# Designing a minibinder against UPF0303 protein PNBC_03540

A phenylalanine stands on a loop of the target, UPF0303 protein PNBC_03540 from Paenibacillus, offering an aromatic surface amid polar and acidic neighbors. We approach this site with a helical minibinder of 86 residues. All structures here are modeled, so read every effect on binding as a prediction rather than a measurement.

Target sequence: MTLTIRQRIEQMEKEELELQFNSFTNDTALQLGLAIVEEARLTGKRITVDITVSGQRLFLHAMEGTVAENEDWIRRKNNVVNHFGWSSWHKALEMQNEGTTLEERYGLPFIDYVGAGGGFPLVQKDKGRIGTVTVSGLPDQEDHDLLISALRRFLSPITK

Starting binder: MSARERFEELLRRFEREDPEMFARVRAAAREIGAAYHRIKREHGELTEEDVEEAQDLLESNGIYGSNGQIAMHLAFEFLRALRRAA

Predicted structure:
């Protein structure tokens, strides 16, 4: 049965609560960034990946075949995540379901803010949101799902 | 330059540099906006299948990446205009 967009948003709220870190260092960002790139390689996808914490870019990689514009879309996705605290796809689906734009609803112009799949809040438990992990290069749902899949794998301890 | 003026310059540059793709983007945007308008009027809400169908429309017209993001933004501007006219 196909989910309504409201039901999909409820799933995304759960993703945002579940996929949080107990600790996050600069080395964590390197390892997470490499894990995301490996996820893309294993599925034959080509993306640009950005991890930014407290205004510092800790990881950036543009896989072969990607384009310079992907970094600008990452910036616009990050602005949405930093403004709302939600994944950029969550916000996109909320706008689609309301039938409006970020510019009309919030005064946030498209040139600087895009509700599109692939941006996700980096949350450290006990600190809150510390930054963003963002991909660009695939259709919205695919960008989002790749990132969620990589995060789930990364956060799942082998010894559980 | 205001954010709106920057966006309009982006569109003028797009049209100047690739007028055929620009026309396809605008046509797809109108089609998606109209489809979403009909779905919301008839059913009250969108489903995942409706969102997937919009993406399929873009891809069938060769619209990917940045062009797809522009198309979706324009689609929602058209949807908004349709809702105000109704």
């Amino acid at each position: 049965m196909t989910l309504t967009i409201r039901q999909r948003i409820e799933q995304m709220e759960k993703e945002e609560l579940e996929l949080q870190f107990n600790s996050f260092t600069n080395d964590t960002a390197l390892q997470l960034g490499l894990a995301i790139v490996e996820e893309a390689r294993l599925t034959g996808k080509r993306i640009t990946v950005d991890i930014t914490v407290s205004g510092q870019r800790l990881f950036l990689h543009a896989m072969e075949g990607t384009v310079a514009e992907n970094e600008d879309w990452i910036r616009r996705k990050n602005n949405v995540v930093n403004h709302f605290g939600w994944s950029s796809w969550h916000k996109a689906l909320e706008m689609q379901n309301e039938g409006t734009t970020l510019e009309e609803r919030y005064g946030l112009p498209f040139i600087d803010y895009v509700g599109a799949g692939g941006g996700f809040p980096l949350v450290q438990k006990d600190k809150g949101r510390i930054g963003t992990v963002t991909v660009s290069g695939l259709p919205d749902q695919e960008d989002h799902d790749l990132l969620i899949s990589a995060l789930r794998r990364f956060l799942s301890p082998i010894t559980k | 330059m205001s954010a709106r003026e920057r966006f309009e310059e982006l569109l003028r540059r797009f049209e100047r540099e690739d007028p055929e793709m620009f026309a396809r983007v605008r046509a797809a945007a109108r089609e998606i906006g109209a489809a979403y308008h009909r779905i919301k009027r008839e059913h009250g809400e969108l489903t995942e299948e409706d969102v997937e169908e919009a993406q399929d429309l873009l891809e069938s017209n060769g619209i990917y990446g940045s062009n797809g993001q522009i198309a979706m933004h324009l689609a929602f501007e058209f949807l908004r205009a349709l809702r105000r006219a109704a």

Each trial mutates the working design, the best binder so far. Mutations always refer to the binder, and target residues are marked as such.

## Trial 1

R83Y/R84Q is predicted to underperform the working design. Near the end of helix 4, R83 only grazes target E98 and G99, while R84 forms a salt bridge with target E104. Neither replacement holds a steady contact. The lost charge pair is a plausible cost, and both mutations are dropped.

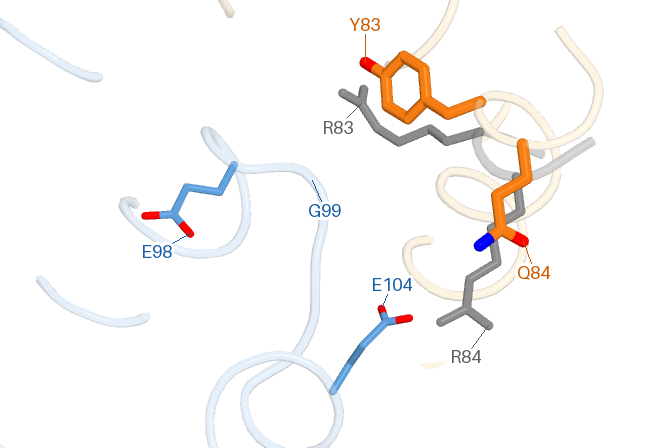
R83Y/R84Q near target E98, G99 and E104, with old side chains in gray, new ones in orange and target residues in blue. Only one of the repeated predictions is pictured each time, with dashes for its possible hydrogen bonds; a bond that most other predictions lack is treated as absent in the text.

## Trial 2

For I70T/F76M, the predicted binding outlook is strongly negative. In helix 4, I70 brushes target F110 and F76 rests against target Q96. The variant cannot be placed on the target with confidence, so we have no new contacts to read and cannot blame either mutation alone.

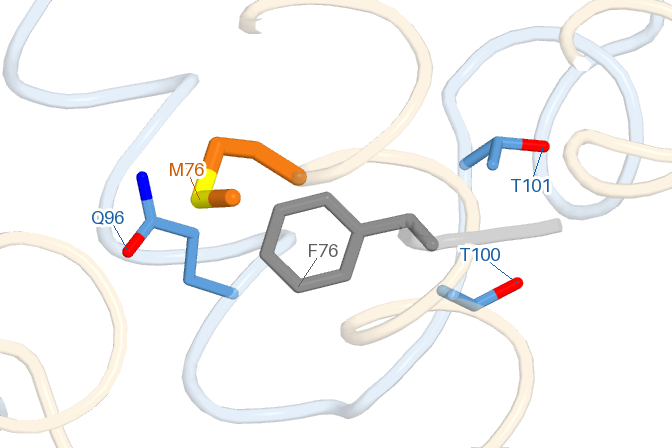
F76M, with the variant laid onto the earlier design's pose, near target Q96, T100 and T101.

## Trial 3

E59K/Q69N is predicted to reduce affinity sharply. K59, in helix 3, gains a salt bridge with target E142 and packing against target P139. In helix 4, N69 still meets target W73 but loses the hydrogen bond that Q69 makes to target D140, perhaps because it is one carbon shorter. The new salt bridge does not rescue the pair.

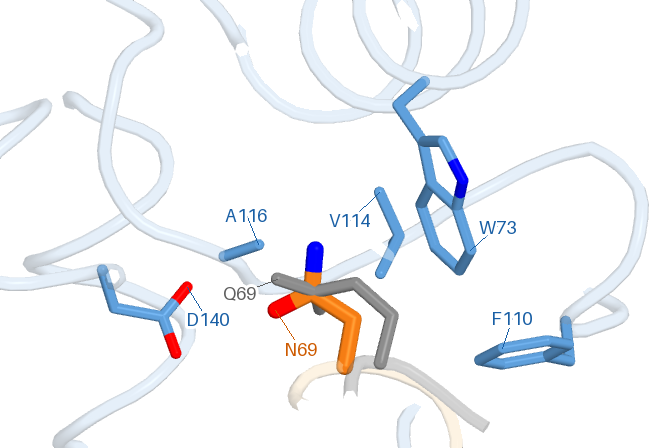
Q69N among target W73, F110, V114, A116 and D140.

## Trial 4

R4N/E59F may make the binder less potent than the working design, according to the model. R4, in helix 1, lightly touches target E103, as E59 does target P139. Neither new side chain finds a steady partner. Helix 1 also loses contacts with target P109 and D112, which may contribute.

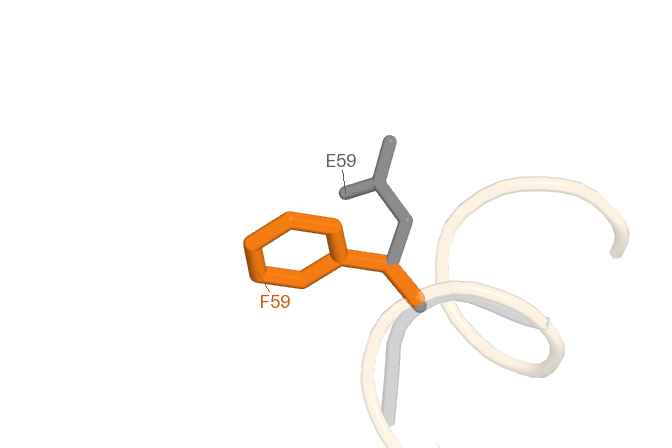
E59F, with the old binder laid onto the new pose and no target residue close enough to draw.

## Trial 5

With S66T, predicted target engagement is comparable to the working design's. At this helix 4 position, threonine keeps serine's hydrogen bond to target W73 and adds one to target E69, but gives up packing against the tryptophan. The exchange looks even, and S66 stays.

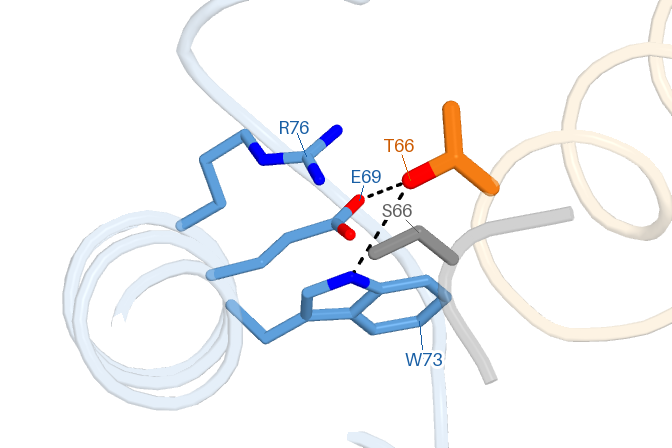
S66T beside target E69, W73 and R76.

## Trial 6

E45T/Q69Y falls far behind the working design in predicted binding. E45, in the loop before helix 3, lies against target T4 and pairs with target R6. The shorter, neutral threonine loses that salt bridge and makes only glancing contact. Y69 packs against target W73 and A116 without the hydrogen bond to target D140. Either polar loss could matter.

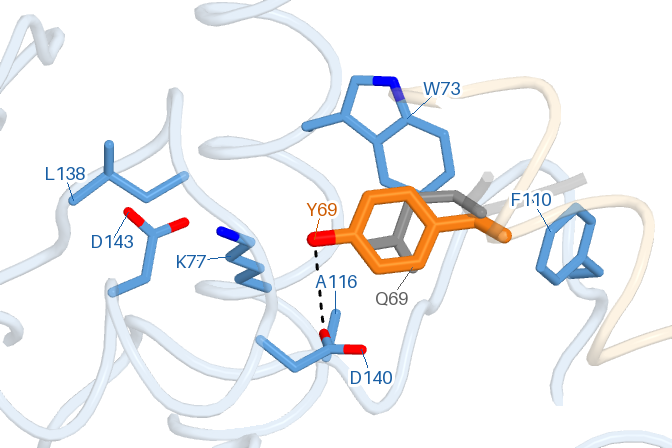
Q69Y among target W73, F110, A116 and D140.

## Trial 7

The computed outlook for A3V/R84A is negative. In helix 1, V3 adds target E103 to alanine's contact with target P109, while A84 gives up the salt bridge to target E104. As in trial 1, removing R84 accompanies a setback, which suggests that its charge helps, although neither trial isolates it.

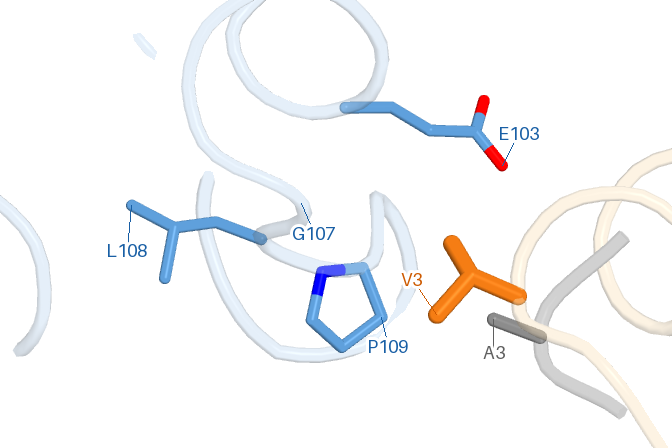
A3V, with the old binder laid onto the new pose, near target E103, G107, L108 and P109.

## Trial 8

E48R/R80Q is computed to be strongly affinity-reducing. E48, in helix 3, forms a salt bridge with target R8. Arginine keeps the backbone hydrogen bond to target L3 but sets positive charge against positive charge, a likely penalty. In helix 4, Q80 trades R80's salt bridge with target E104 for packing against target T100.

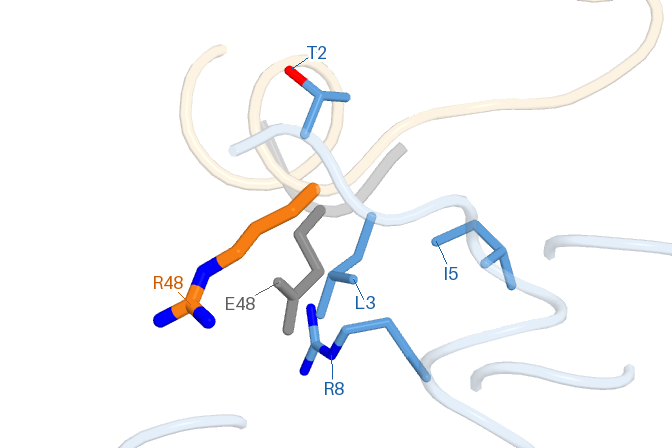
E48R beside target T2, L3, I5 and R8.

## Trial 9

Q69Y/I70F is expected to leave the binder about as potent as the working design. Y69 now keeps the hydrogen bond to target D140 and spreads over target W73, F110, V114 and A116, while F70 settles against target F110. Tyrosine can therefore fit at 69, which casts suspicion on E45T in trial 6. With contacts lost elsewhere and no net gain, neither mutation is kept.

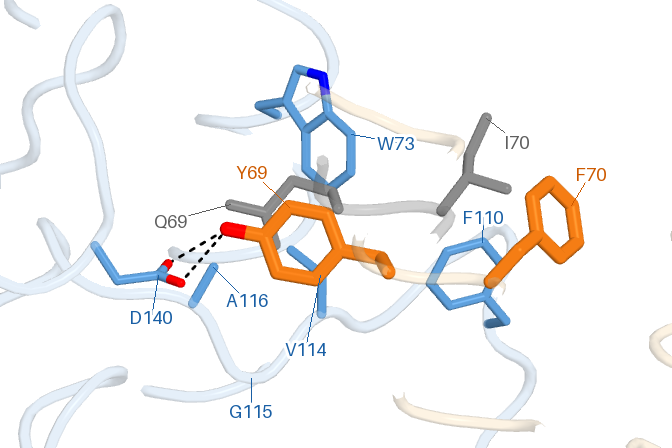
Q69Y/I70F among target W73, F110, V114, A116 and D140.

## Trial 10

F76Y greatly reduces modeled target engagement. Tyrosine retains the packing against target Q96 and also reaches target T101, yet its hydroxyl makes no hydrogen bond. Because this mutation stands alone, we can infer that the position poorly tolerates the extra polar group, whether through crowding or the cost of shedding water.

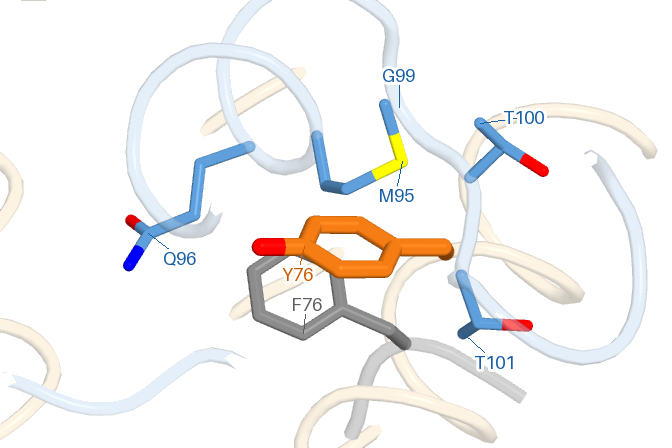
F76Y beside target M95, Q96, G99, T100 and T101.

## Trial 11

E77Y/R80Q outperforms the working design in predicted binding. E77, in helix 4, sits close to a like charge, target E103. Tyrosine removes that repulsion, packs against the glutamate and hydrogen-bonds to it. Q80 loses the salt bridge to target E104 but bonds to the backbone of target G99. Both mutations are carried forward and share the credit. Since R80Q is acceptable here, E48R becomes the likelier culprit in trial 8.

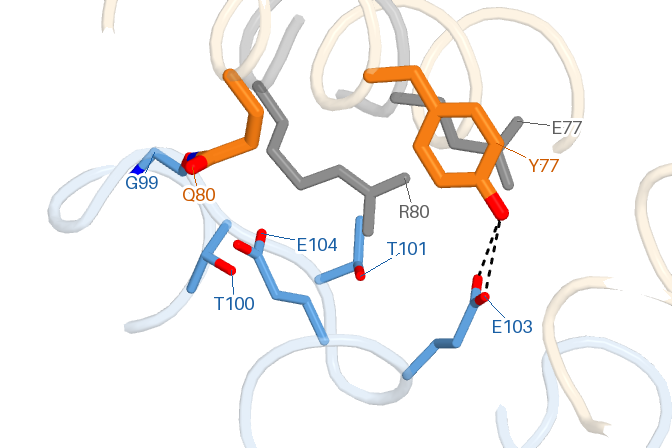
E77Y/R80Q near target G99, T100, T101, E103 and E104.

## Trial 12

The predicted binding outlook for R6Q is positive. The binder's R6, in helix 1, packs against target I111 and forms a salt bridge with target D112. Glutamine merely skims target P109 and I111, so the contacts do not explain the gain. R6Q joins the working design.

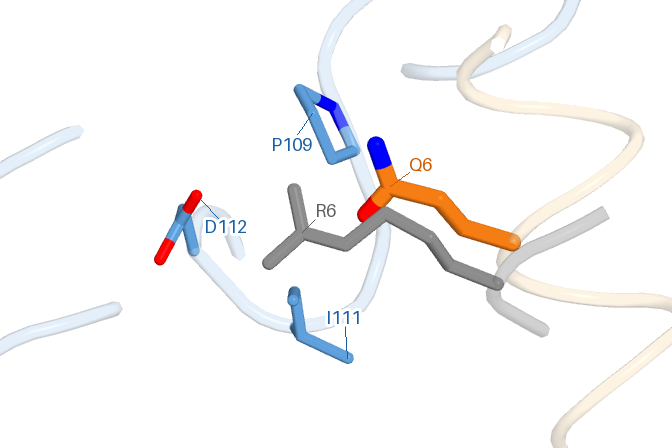
R6Q near target P109, I111 and D112.

## Trial 13

A3K is predicted to lower affinity. Lysine keeps alanine's packing against target G107 and P109 and reaches target E103 without forming a salt bridge, while the binder's R4 stops packing against that glutamate. Together with trial 7, this suggests that extra bulk at position 3 buys nothing. Alanine stays.

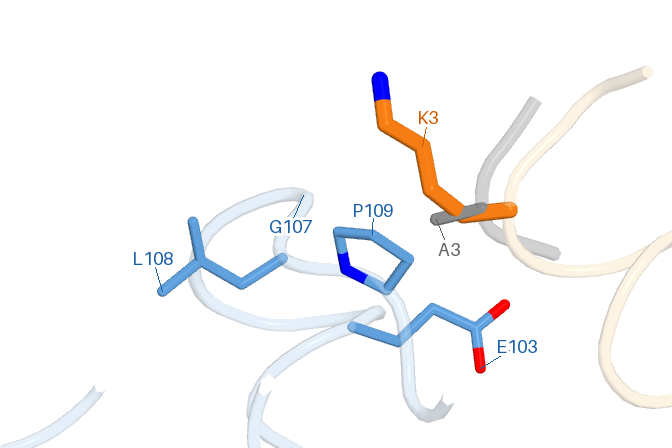
A3K near target E103, G107, L108 and P109.

## Trial 14

S66N/F76M may make the binder more potent, the model indicates. In the current working design, S66 hydrogen-bonds to target E69; asparagine instead bonds to target R76 and packs against target F110. M76 keeps phenylalanine's contacts with target G99, T100 and T101 but leaves target Q96, which the binder's M72 now covers.

Both mutations are kept, though their effects cannot be separated. F76M also appears in trial 2, so that result may reflect I70T or the different surrounding sequence.

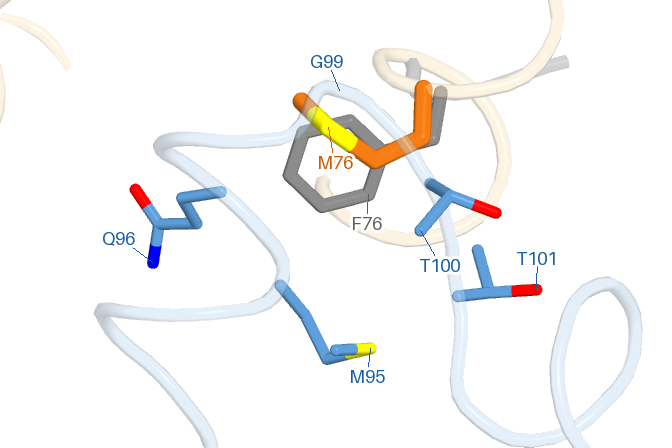
F76M beside target M95, Q96, G99, T100 and T101.

## Trial 15

Q69S/M72F lowers predicted target engagement relative to the working design. By now Q69 packs against target W73, F110 and V114, and the shorter serine misses the valine. F72, also in helix 4, simply inherits methionine's contact with target Q96. Reduced reach at 69 is a possible cause, as in trial 3, although the binder's R4 also loses its salt bridge to target E104.

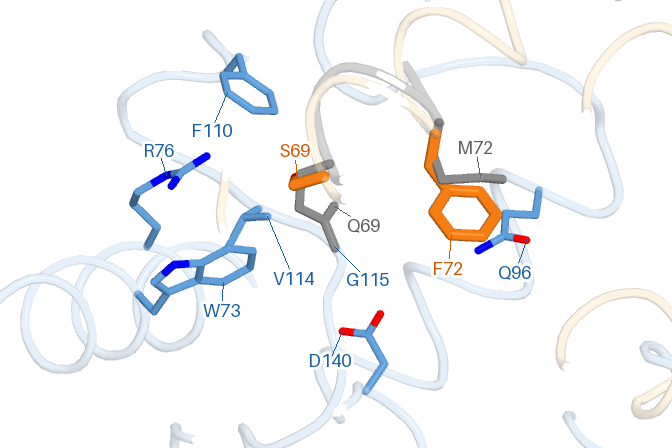
Q69S/M72F among target W73, Q96, F110 and V114.

## Trial 16

E48P/H73L trails the working design in predicted binding. P48 packs along target L3, T4, I5 and R8, but proline has neither a charge to pair with the arginine nor a backbone NH to donate to the leucine. In helix 4, L73 preserves histidine's packing against target T101, E103 and F110 but loses its hydrogen bond to the glutamate. Packing apparently fails to replace these polar links, and the pair is dropped.

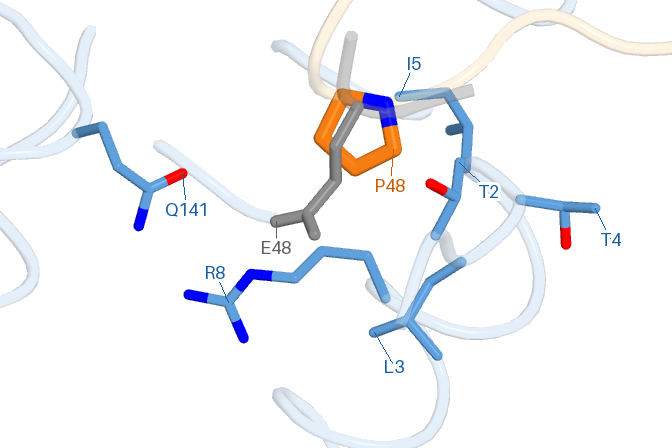
E48P beside target T2, L3, T4, I5 and R8.

## What the target wants from a binder

The best design overall comes from trial 14 and carries R6Q/S66N/F76M/E77Y/R80Q. It is predicted to bind far better than the starting binder, with a confidently modeled interface.

Final binder: MSAREQFEELLRRFEREDPEMFARVRAAAREIGAAYHRIKREHGELTEEDVEEAQDLLESNGIYGNNGQIAMHLAMYFLQALRRAA

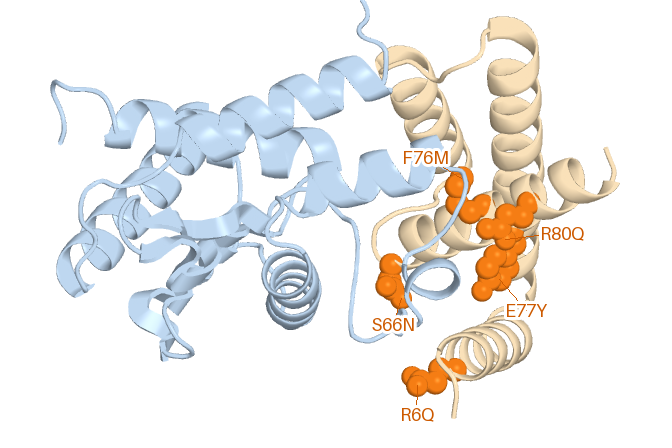
The final complex, with the target in pale blue, the binder in pale orange and side chains that differ from the start as orange spheres.

At the target's N-terminus, the predictions favor acidic binder residues at 45 and 48, facing target R6 and R8. Backbone hydrogen bonds from binder L46 and E48 support them, as does nonpolar V51 against target I5, W89 and L93.

Around target F110, the favored design gathers F7, L10, N66, Q69, I70 and H73. Position 69 appears to need reach, as in glutamine or tyrosine. Along target E98 to E104, the predictions favor methionine at 76 and neutral hydrogen-bonding side chains at 73, 77 and 80, with arginines retained at 4 and 84. In helix 1, they prefer a small residue at 3 and glutamine over arginine at 6.

They argue against like charges facing each other at 48 or 77, tyrosine at 76 and proline at 48. Many of these preferences rest on paired mutations and remain tentative, but added contacts alone are no assurance of better predicted binding.